# Shaping a nanobody interface on a bacterial globin

One leucine in the target, a globin from an Alphaproteobacteria bacterium, offers a binder both a nonpolar side chain to lean on and a backbone to hydrogen-bond with. It sits in a loop flanked by two helices that mix acidic and hydrophobic residues.

Target sequence: MTIMSVQGENILESLELVSEAQGDLTEPVYAILFDAHPELEPLFALDTDGGVRGSMLQYALECIMDYIGDRTLVTNFVSSSRYVHHGYGVPEHDFDDFFVAIKQCCQATLGARWTDAMDAEWQAMLKDLSNMKGI

Starting nanobody: QVQLVESGGGLVQPRGSLRLSCAASGFTFLIIGMSWYRQAPGKEREMVSTIRLRRGRTNYSDSVKGRFTISRDNAKNTVYLHMNSLKPEDTAVYYCNAKGFIGSPWGQGTQVTVSS

Predicted starting complex, target first:
Amino acid sequence: MTIMSVQGENILESLELVSEAQGDLTEPVYAILFDAHPELEPLFALDTDGGVRGSMLQYALECIMDYIGDRTLVTNFVSSSRYVHHGYGVPEHDFDDFFVAIKQCCQATLGARWTDAMDAEWQAMLKDLSNMKGI
Amino acid sequence: QVQLVESGGGLVQPRGSLRLSCAASGFTFLIIGMSWYRQAPGKEREMVSTIRLRRGRTNYSDSVKGRFTISRDNAKNTVYLHMNSLKPEDTAVYYCNAKGFIGSPWGQGTQVTVSS
């Protein structure tokens, strides 16, 4: 697998189109995440103002934006996030669920505007991100 | 956690010029676009100009087309509004707004006063 095989233009376009349609992505992404993984919702019980939810989604988006950019930091971002989540008792694979939820949010929002090129780029990126190891 | 700070407002004579700045800090990589809005006393806040940061596309309200120019400096995470041919009806508090993947924060505003 090559880290540099995905150009990211279709991923960026999908994110911008979804943001234009939905505005802030936090609520729709977490709705999908909790629908698919209801066991995760209790982990956010004390997050009454949404700050933790926003911060965790922000970190996932940071990984995506670095991945589609110059990829100088993405391995460290993913590894650091997996390590921090493990320290709070969240299984490491649960962070990958954020990337999947973001993709599903884009796909659901765009409907007929979701292209095969978007799908292929997202799948390739998700595979690369899931294979990145800790430091 | 994007924070915006506007600057560059002031008192100016009709047909004069001003350049407003909006500096973004925090998680600026999440910003898709930035906009200028304005609000005169007793009126609703209205869009003035927008710019998409990665694609460069700009838009202007009809009231400012040909007189105002929006631009950005990527290295400084700053967007500018160059205002020319200013009129008394341009008097307002000018606000910067960022549209991001998460959140849409506003700045505190900077006063522009064009003397009558």

All structures and binding outcomes here are a model's in silico predictions, not measurements. Numbering is sequential along each chain rather than by an antibody scheme. Each variant is made from the incumbent, the best design so far, and compared with it.

## CDR1 and the acidic helix

After p.Ile32Val, the predicted affinity for the target is higher. This CDR1 position rests against target Glu16 with either side chain. Valine keeps isoleucine's branched shape with one carbon fewer, which may fit more comfortably. The contacts do not explain the gain, however, since binder Lys99 also parts from target Glu20, and binder Ile102 from target Leu61. Val32 is carried forward.

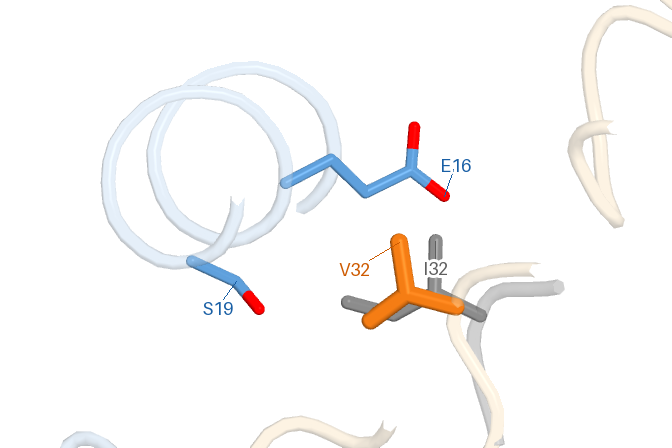
The p.Ile32Val substitution, with the old side chain gray, the new one orange, and target Glu16 and Ser19 blue. Throughout, dashed lines are the polar contacts of just the one model drawn; the text follows the consensus of the predictions, so the two can differ.

## CDR3 and the surface around the target loop

Introduce p.Arg54Thr/p.Ile102Thr and what you get is a steep decline in predicted binding. In the incumbent, CDR2's Arg54 lies against target Leu12, while CDR3's Ile102 meets target Asp24, Leu57 and Gln58. The variant cannot be placed reliably on the target. Threonine offers less nonpolar surface at both positions, but neither substitution can be blamed alone, and both are dropped.

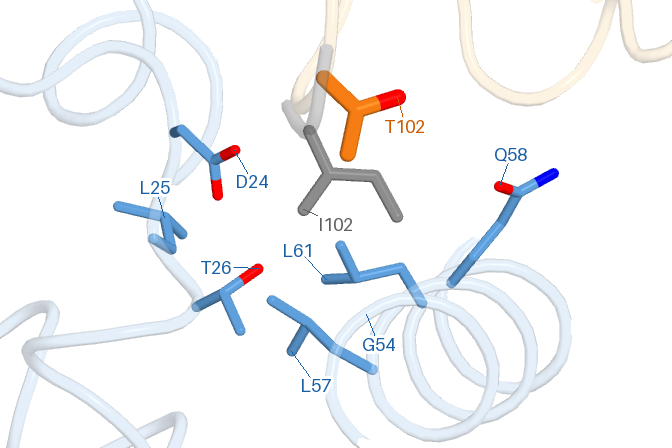
The p.Ile102Thr substitution among target residues including Asp24, Leu57, Gln58 and Leu61.

The substitution p.Gly103Tyr makes modelled binding much weaker. The backbone of binder Gly103 hydrogen-bonds to target Asp24, and with tyrosine no dependable complex emerges. Glycine permits close approaches and backbone angles that other residues resist, so a bulky ring may disturb this part of CDR3. Glycine stays.

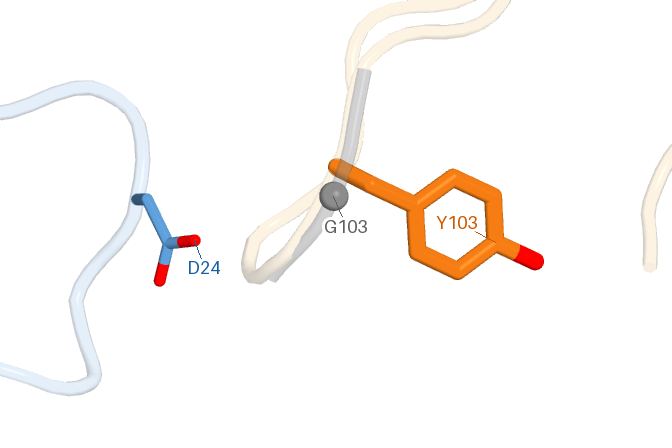
The p.Gly103Tyr substitution beside target Asp24.

Next comes p.Phe101Leu: predicted binding improves. Binder Phe101 contacts target Leu15, Glu16, Ser19 and Leu25. Leucine keeps Leu15 and Leu25, including the main-chain hydrogen bond to the latter, and exchanges the polar partners for target Leu61. An aliphatic side chain seems to suit this cluster of leucines better than a flat ring. CDR1 also gains contact with target Glu62 and Asp66, while binder Ile102 leaves target Asp24. Leu101 joins the incumbent.

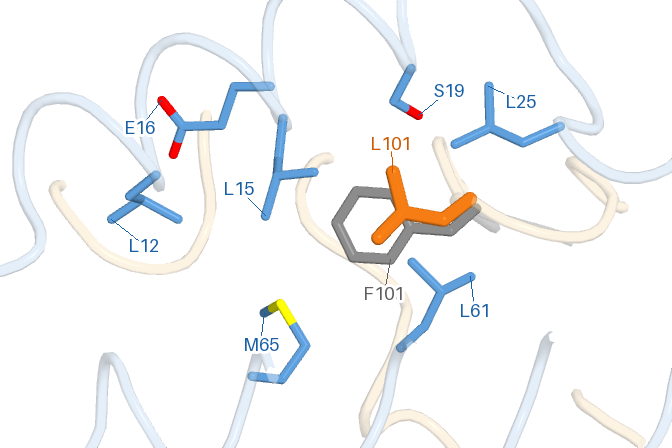
The p.Phe101Leu substitution among target residues including Leu15, Glu16, Ser19, Leu25 and Leu61.

After p.Ser104Asn, the computed affinity is lower. Binder Ser104 hydrogen-bonds to the backbone of target Gly23, a residue that asparagine only grazes, and binder Phe27 loses touch with target Glu62. In this version of CDR3, the longer amide apparently cannot stand in for the short hydroxyl. The incumbent is unchanged.

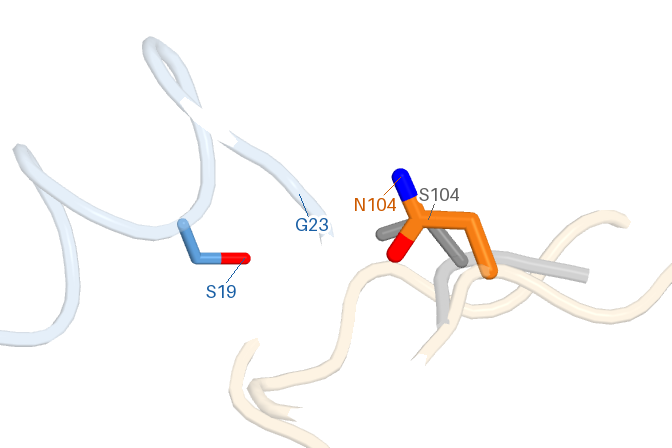
The p.Ser104Asn substitution near target Ser19 and Gly23.

Introduce p.Leu30Met/p.Ser104Met and predicted binding falls sharply. CDR1's Leu30 normally sits against target Gln58, Leu61 and Glu62, while binder Ser104 bonds to target Gly23. Methionine has neither leucine's branching nor serine's hydroxyl, but the modelled complex is too uncertain to show which matters. The pair is discarded.

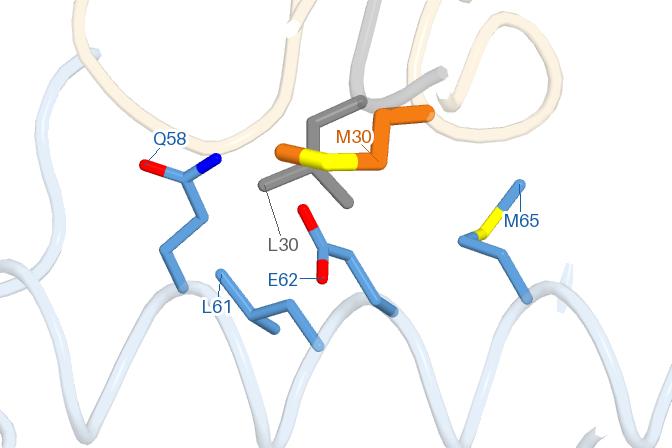
The p.Leu30Met substitution facing target Gln58, Leu61, Glu62 and Met65.

The pair p.Ile102Leu/p.Ser104Asn makes predicted binding stronger. Binder Leu102 keeps isoleucine's contacts with target Leu57, Gln58 and Leu61 and adds a main-chain hydrogen bond to target Gly23. Binder Asn104 now bonds to the backbone of target Ser19, as binder Lys99 and Gly100 release that residue. The salt bridge from binder Arg52 to target Glu20 also goes.

Because Asn104 alone is unfavorable, Leu102 may either supply the gain or reposition the loop so that asparagine becomes useful. Both substitutions are carried forward.

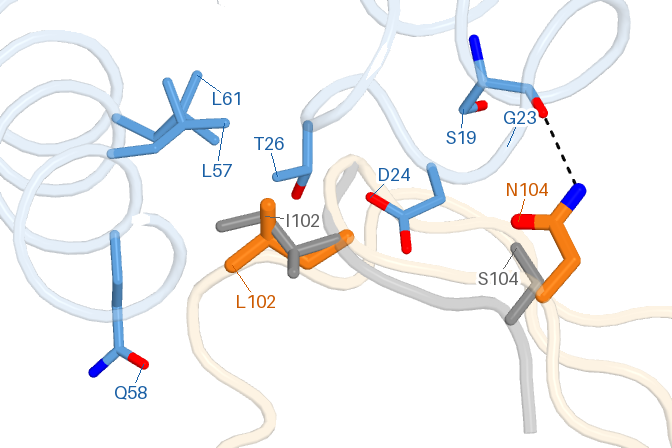
The p.Ile102Leu/p.Ser104Asn pair with target residues including Ser19, Gly23, Leu57, Gln58 and Leu61.

## CDR2 and the glutamates

After p.Arg55Tyr, the expected affinity is much lower. Binder Arg55 lies along target Glu9 and Leu12 and forms salt bridges with Glu9, Glu13 and Glu16. Tyrosine preserves the packing but has no positive charge, the likeliest cause of the drop. Binder Arg52 also loses its bridge to target Glu13, and CDR3 its main-chain bonds to target Gly23. New contacts from binder Val32 and Gly100 do not compensate, so arginine stays.

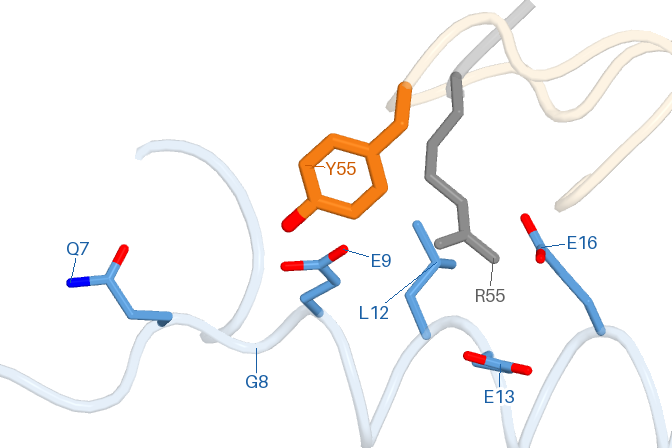
The p.Arg55Tyr substitution near target Glu9, Leu12, Glu13 and Glu16.

## CDR3 in the hydrophobic patch

Introduce p.Leu101Glu and the result is a large decline in modelled binding. Binder Leu101 nestles among target Leu15, Leu25, Leu61 and Met65, whereas glutamate merely brushes target Asp24. Burying a charge among nonpolar side chains is costly, which probably explains the displacement. CDR3's bonds to target Leu25 and Gly23 vanish, and binder Arg54 now reaches target Met65. The variant is set aside.

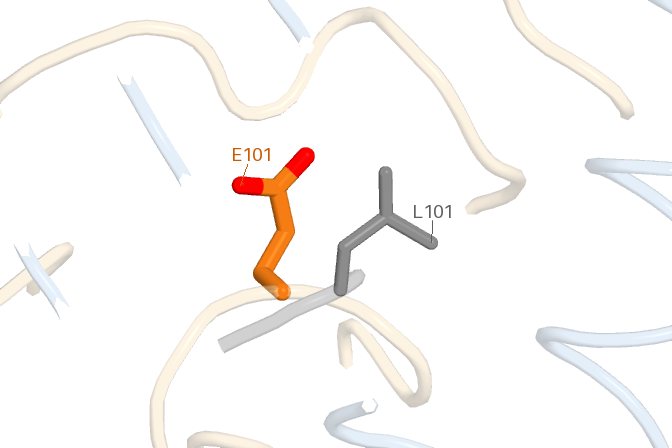
The p.Leu101Glu substitution, with the old binder laid onto the new pose and no target residue close enough to draw.

At the same position, p.Leu101Tyr makes predicted binding far weaker. Tyrosine retains target Leu15, Leu25 and Met65 and the main-chain bond, but trades target Leu61 for Ser19, echoing the original phenylalanine. The ring may be too bulky to settle as leucine does. CDR1 also loses some contact with target Glu62 and Met65, and binder Arg52 switches from target Glu13 to Glu20. Leucine remains.

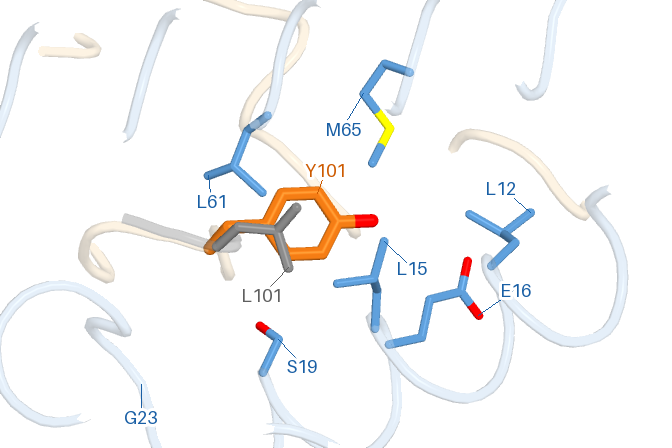
The p.Leu101Tyr substitution among target residues including Leu15, Ser19, Leu61 and Met65.

Now consider p.Leu102Thr: computed binding worsens greatly. Binder Leu102 presses against target Leu57, Gln58 and Leu61, but threonine only skims target Gly23, Asp24, Thr26 and Leu61. Its backbone no longer bonds to Gly23, and binder Leu101 stops packing against target Leu25. Threonine looks too short and polar for this surface and is not kept.

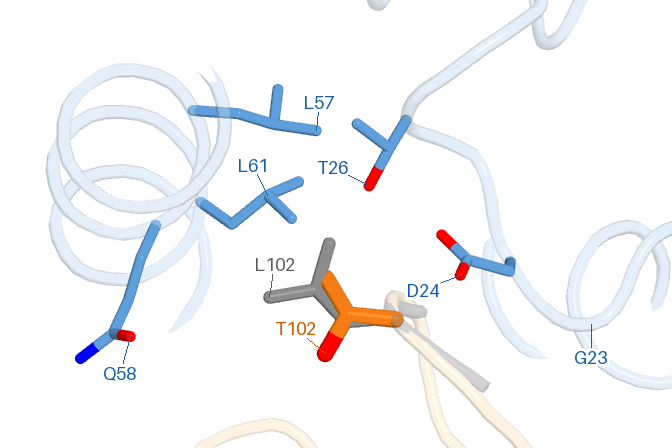
The p.Leu102Thr substitution with target Gly23, Asp24, Thr26, Leu57, Gln58 and Leu61.

## The charged edge of the site

After p.Arg55Lys, the predicted affinity is lower. Lysine keeps the packing against target Glu9 and Leu12 and the salt bridge to Glu9, but misses Glu13 and Glu16. CDR3 again loses its bonds to target Gly23. The penalty is milder than with tyrosine, suggesting that charge helps and that arginine's broad guanidinium group is better at spanning neighboring carboxylates. Arg55 is retained.

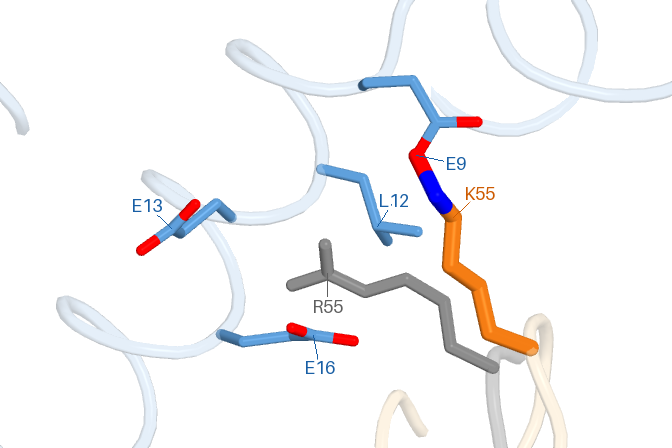
The p.Arg55Lys substitution beside target Glu9, Leu12, Glu13 and Glu16.

## The face shared by CDR1 and CDR3

Introduce p.Phe29His/p.Leu101Tyr and you get a severe loss of predicted binding. In the incumbent, Phe29 covers target Glu62, Met65 and Asp66, while Leu101 fills the adjoining hydrophobic patch. The variant yields no trustworthy arrangement. Tyr101 is already very unfavorable alone, so the result says little about histidine. Neither is adopted.

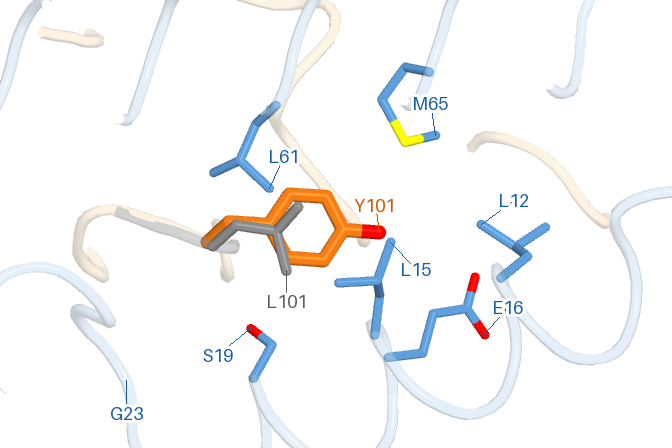
The p.Leu101Tyr half of the pair, near target Leu15, Ser19, Leu61 and Met65.

The substitution p.Leu102Phe makes modelled binding much weaker. Phenylalanine keeps leucine's main-chain bond to target Gly23 and its contacts with target Leu57, Gln58 and Leu61, and it also reaches target Gly54. These contacts do not account for the loss, though the rigid ring may fit with strain. Leu102 stays.

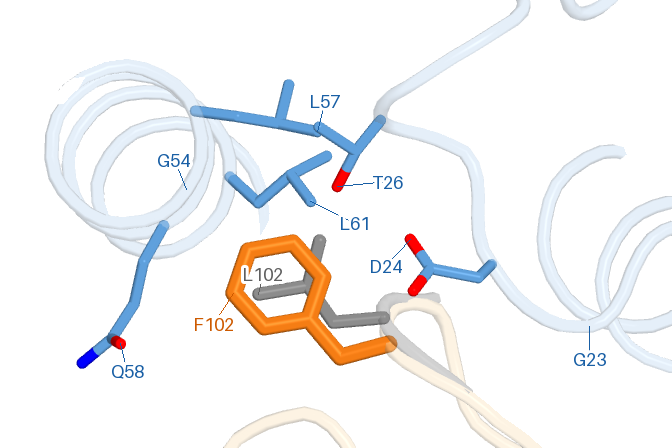
The p.Leu102Phe substitution among target residues including Gly23, Gly54, Leu57, Gln58 and Leu61.

## The end of CDR3 along the target backbone

Turn to p.Leu101Ile/p.Gly103Phe: predicted binding worsens drastically. The incumbent's Leu101 and Gly103 make main-chain bonds to target Leu25 and Gly23, respectively, but the variant's placement is too doubtful to inspect. The result resembles that of tyrosine at binder position 103, which casts suspicion on the ring without clearing isoleucine. Both substitutions are dropped.

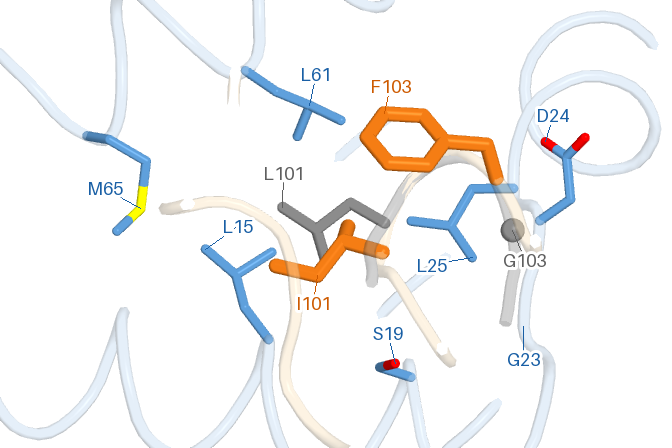
The p.Leu101Ile/p.Gly103Phe pair with target residues including Leu15, Gly23, Asp24, Leu25 and Leu61.

After p.Asn104Tyr, the computed affinity is far lower. Binder Asn104 hydrogen-bonds to the backbone of target Ser19, whereas tyrosine finds no lasting partner. The bond between binder Leu102 and target Gly23 disappears too. A compact polar residue here may help hold the neighboring backbone in place, and asparagine is kept.

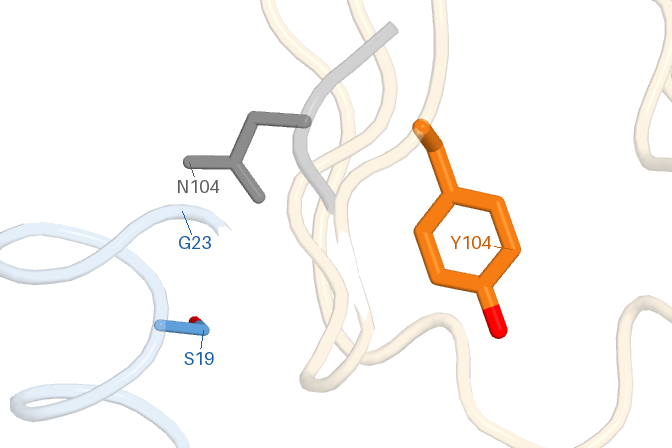
The p.Asn104Tyr substitution near target Ser19 and Gly23.

Introduce p.Gly103Leu and expected binding declines. Glycine's main-chain bond to target Gly23 gives way to a glancing contact. Binder Leu102 loses its own bond to Gly23, and binder Leu101 its packing against target Leu25, although binder Arg52 gains a bridge to target Glu20. Leucine costs less than tyrosine did in an earlier incumbent, yet it still seems to crowd the loop. Glycine remains.

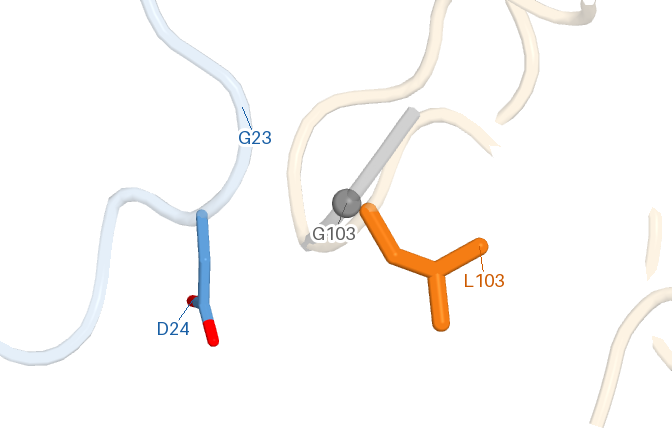
The p.Gly103Leu substitution beside target Gly23 and Asp24.

## CDR1 at the rim

The substitution p.Phe29Ser makes little difference to predicted binding. The binder gives up the ring's contacts with target Glu62, Met65 and Asp66, and serine hydrogen-bonds to Glu62 instead. On this partly acidic surface, a polar bond may roughly repay the lost packing. With no clear gain, the incumbent keeps Phe29.

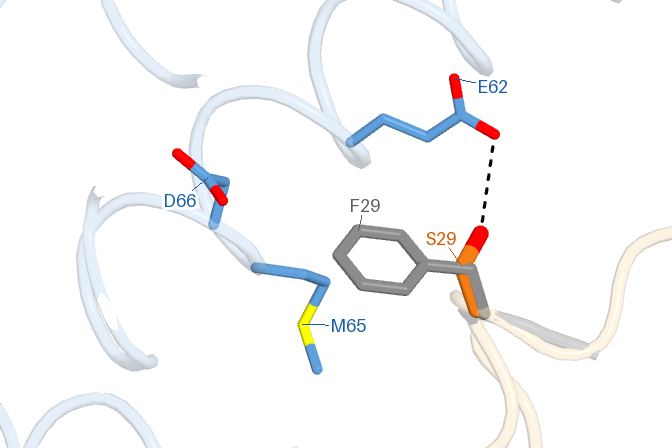
The p.Phe29Ser substitution facing target Glu62, Met65 and Asp66.

## The whole interface

The best design overall carries p.Ile32Val/p.Phe101Leu/p.Ile102Leu/p.Ser104Asn. Its predicted binding is far better than the starting nanobody's, and its interface is modelled with confidence.

Final nanobody: QVQLVESGGGLVQPRGSLRLSCAASGFTFLIVGMSWYRQAPGKEREMVSTIRLRRGRTNYSDSVKGRFTISRDNAKNTVYLHMNSLKPEDTAVYYCNAKGLLGNPWGQGTQVTVSS

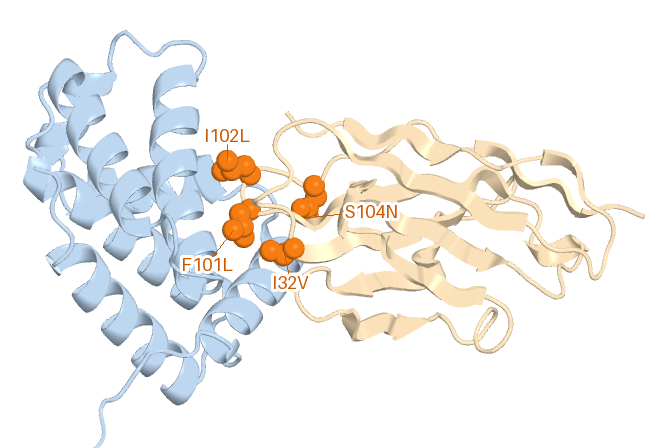
The final complex, with the target pale blue, the binder pale orange, and side chains that differ from the start as orange spheres.

The predictions favor a binder that places leucines at positions 101 and 102, against the patch formed by target Leu15, Leu25, Leu57, Leu61 and Met65. Aromatic rings fare worse at both positions, as do a negative charge at 101 and a short polar side chain at 102. Beside them, the predictions favor glycine at binder position 103, bonded to the backbone of target Gly23, and a small hydrogen-bonding residue at 104, where asparagine succeeds only in the company of Leu102. Bulky side chains are best avoided at both.

In CDR2, the favored residue at position 55 is arginine, facing target Glu9, Glu13 and Glu16, and even lysine falls short. In CDR1, valine is preferred to isoleucine at 32, while position 29 accepts either phenylalanine or serine. Binder Phe27, Leu30, Arg52 and Arg54 complete the modelled interface, though no variant isolates their contributions.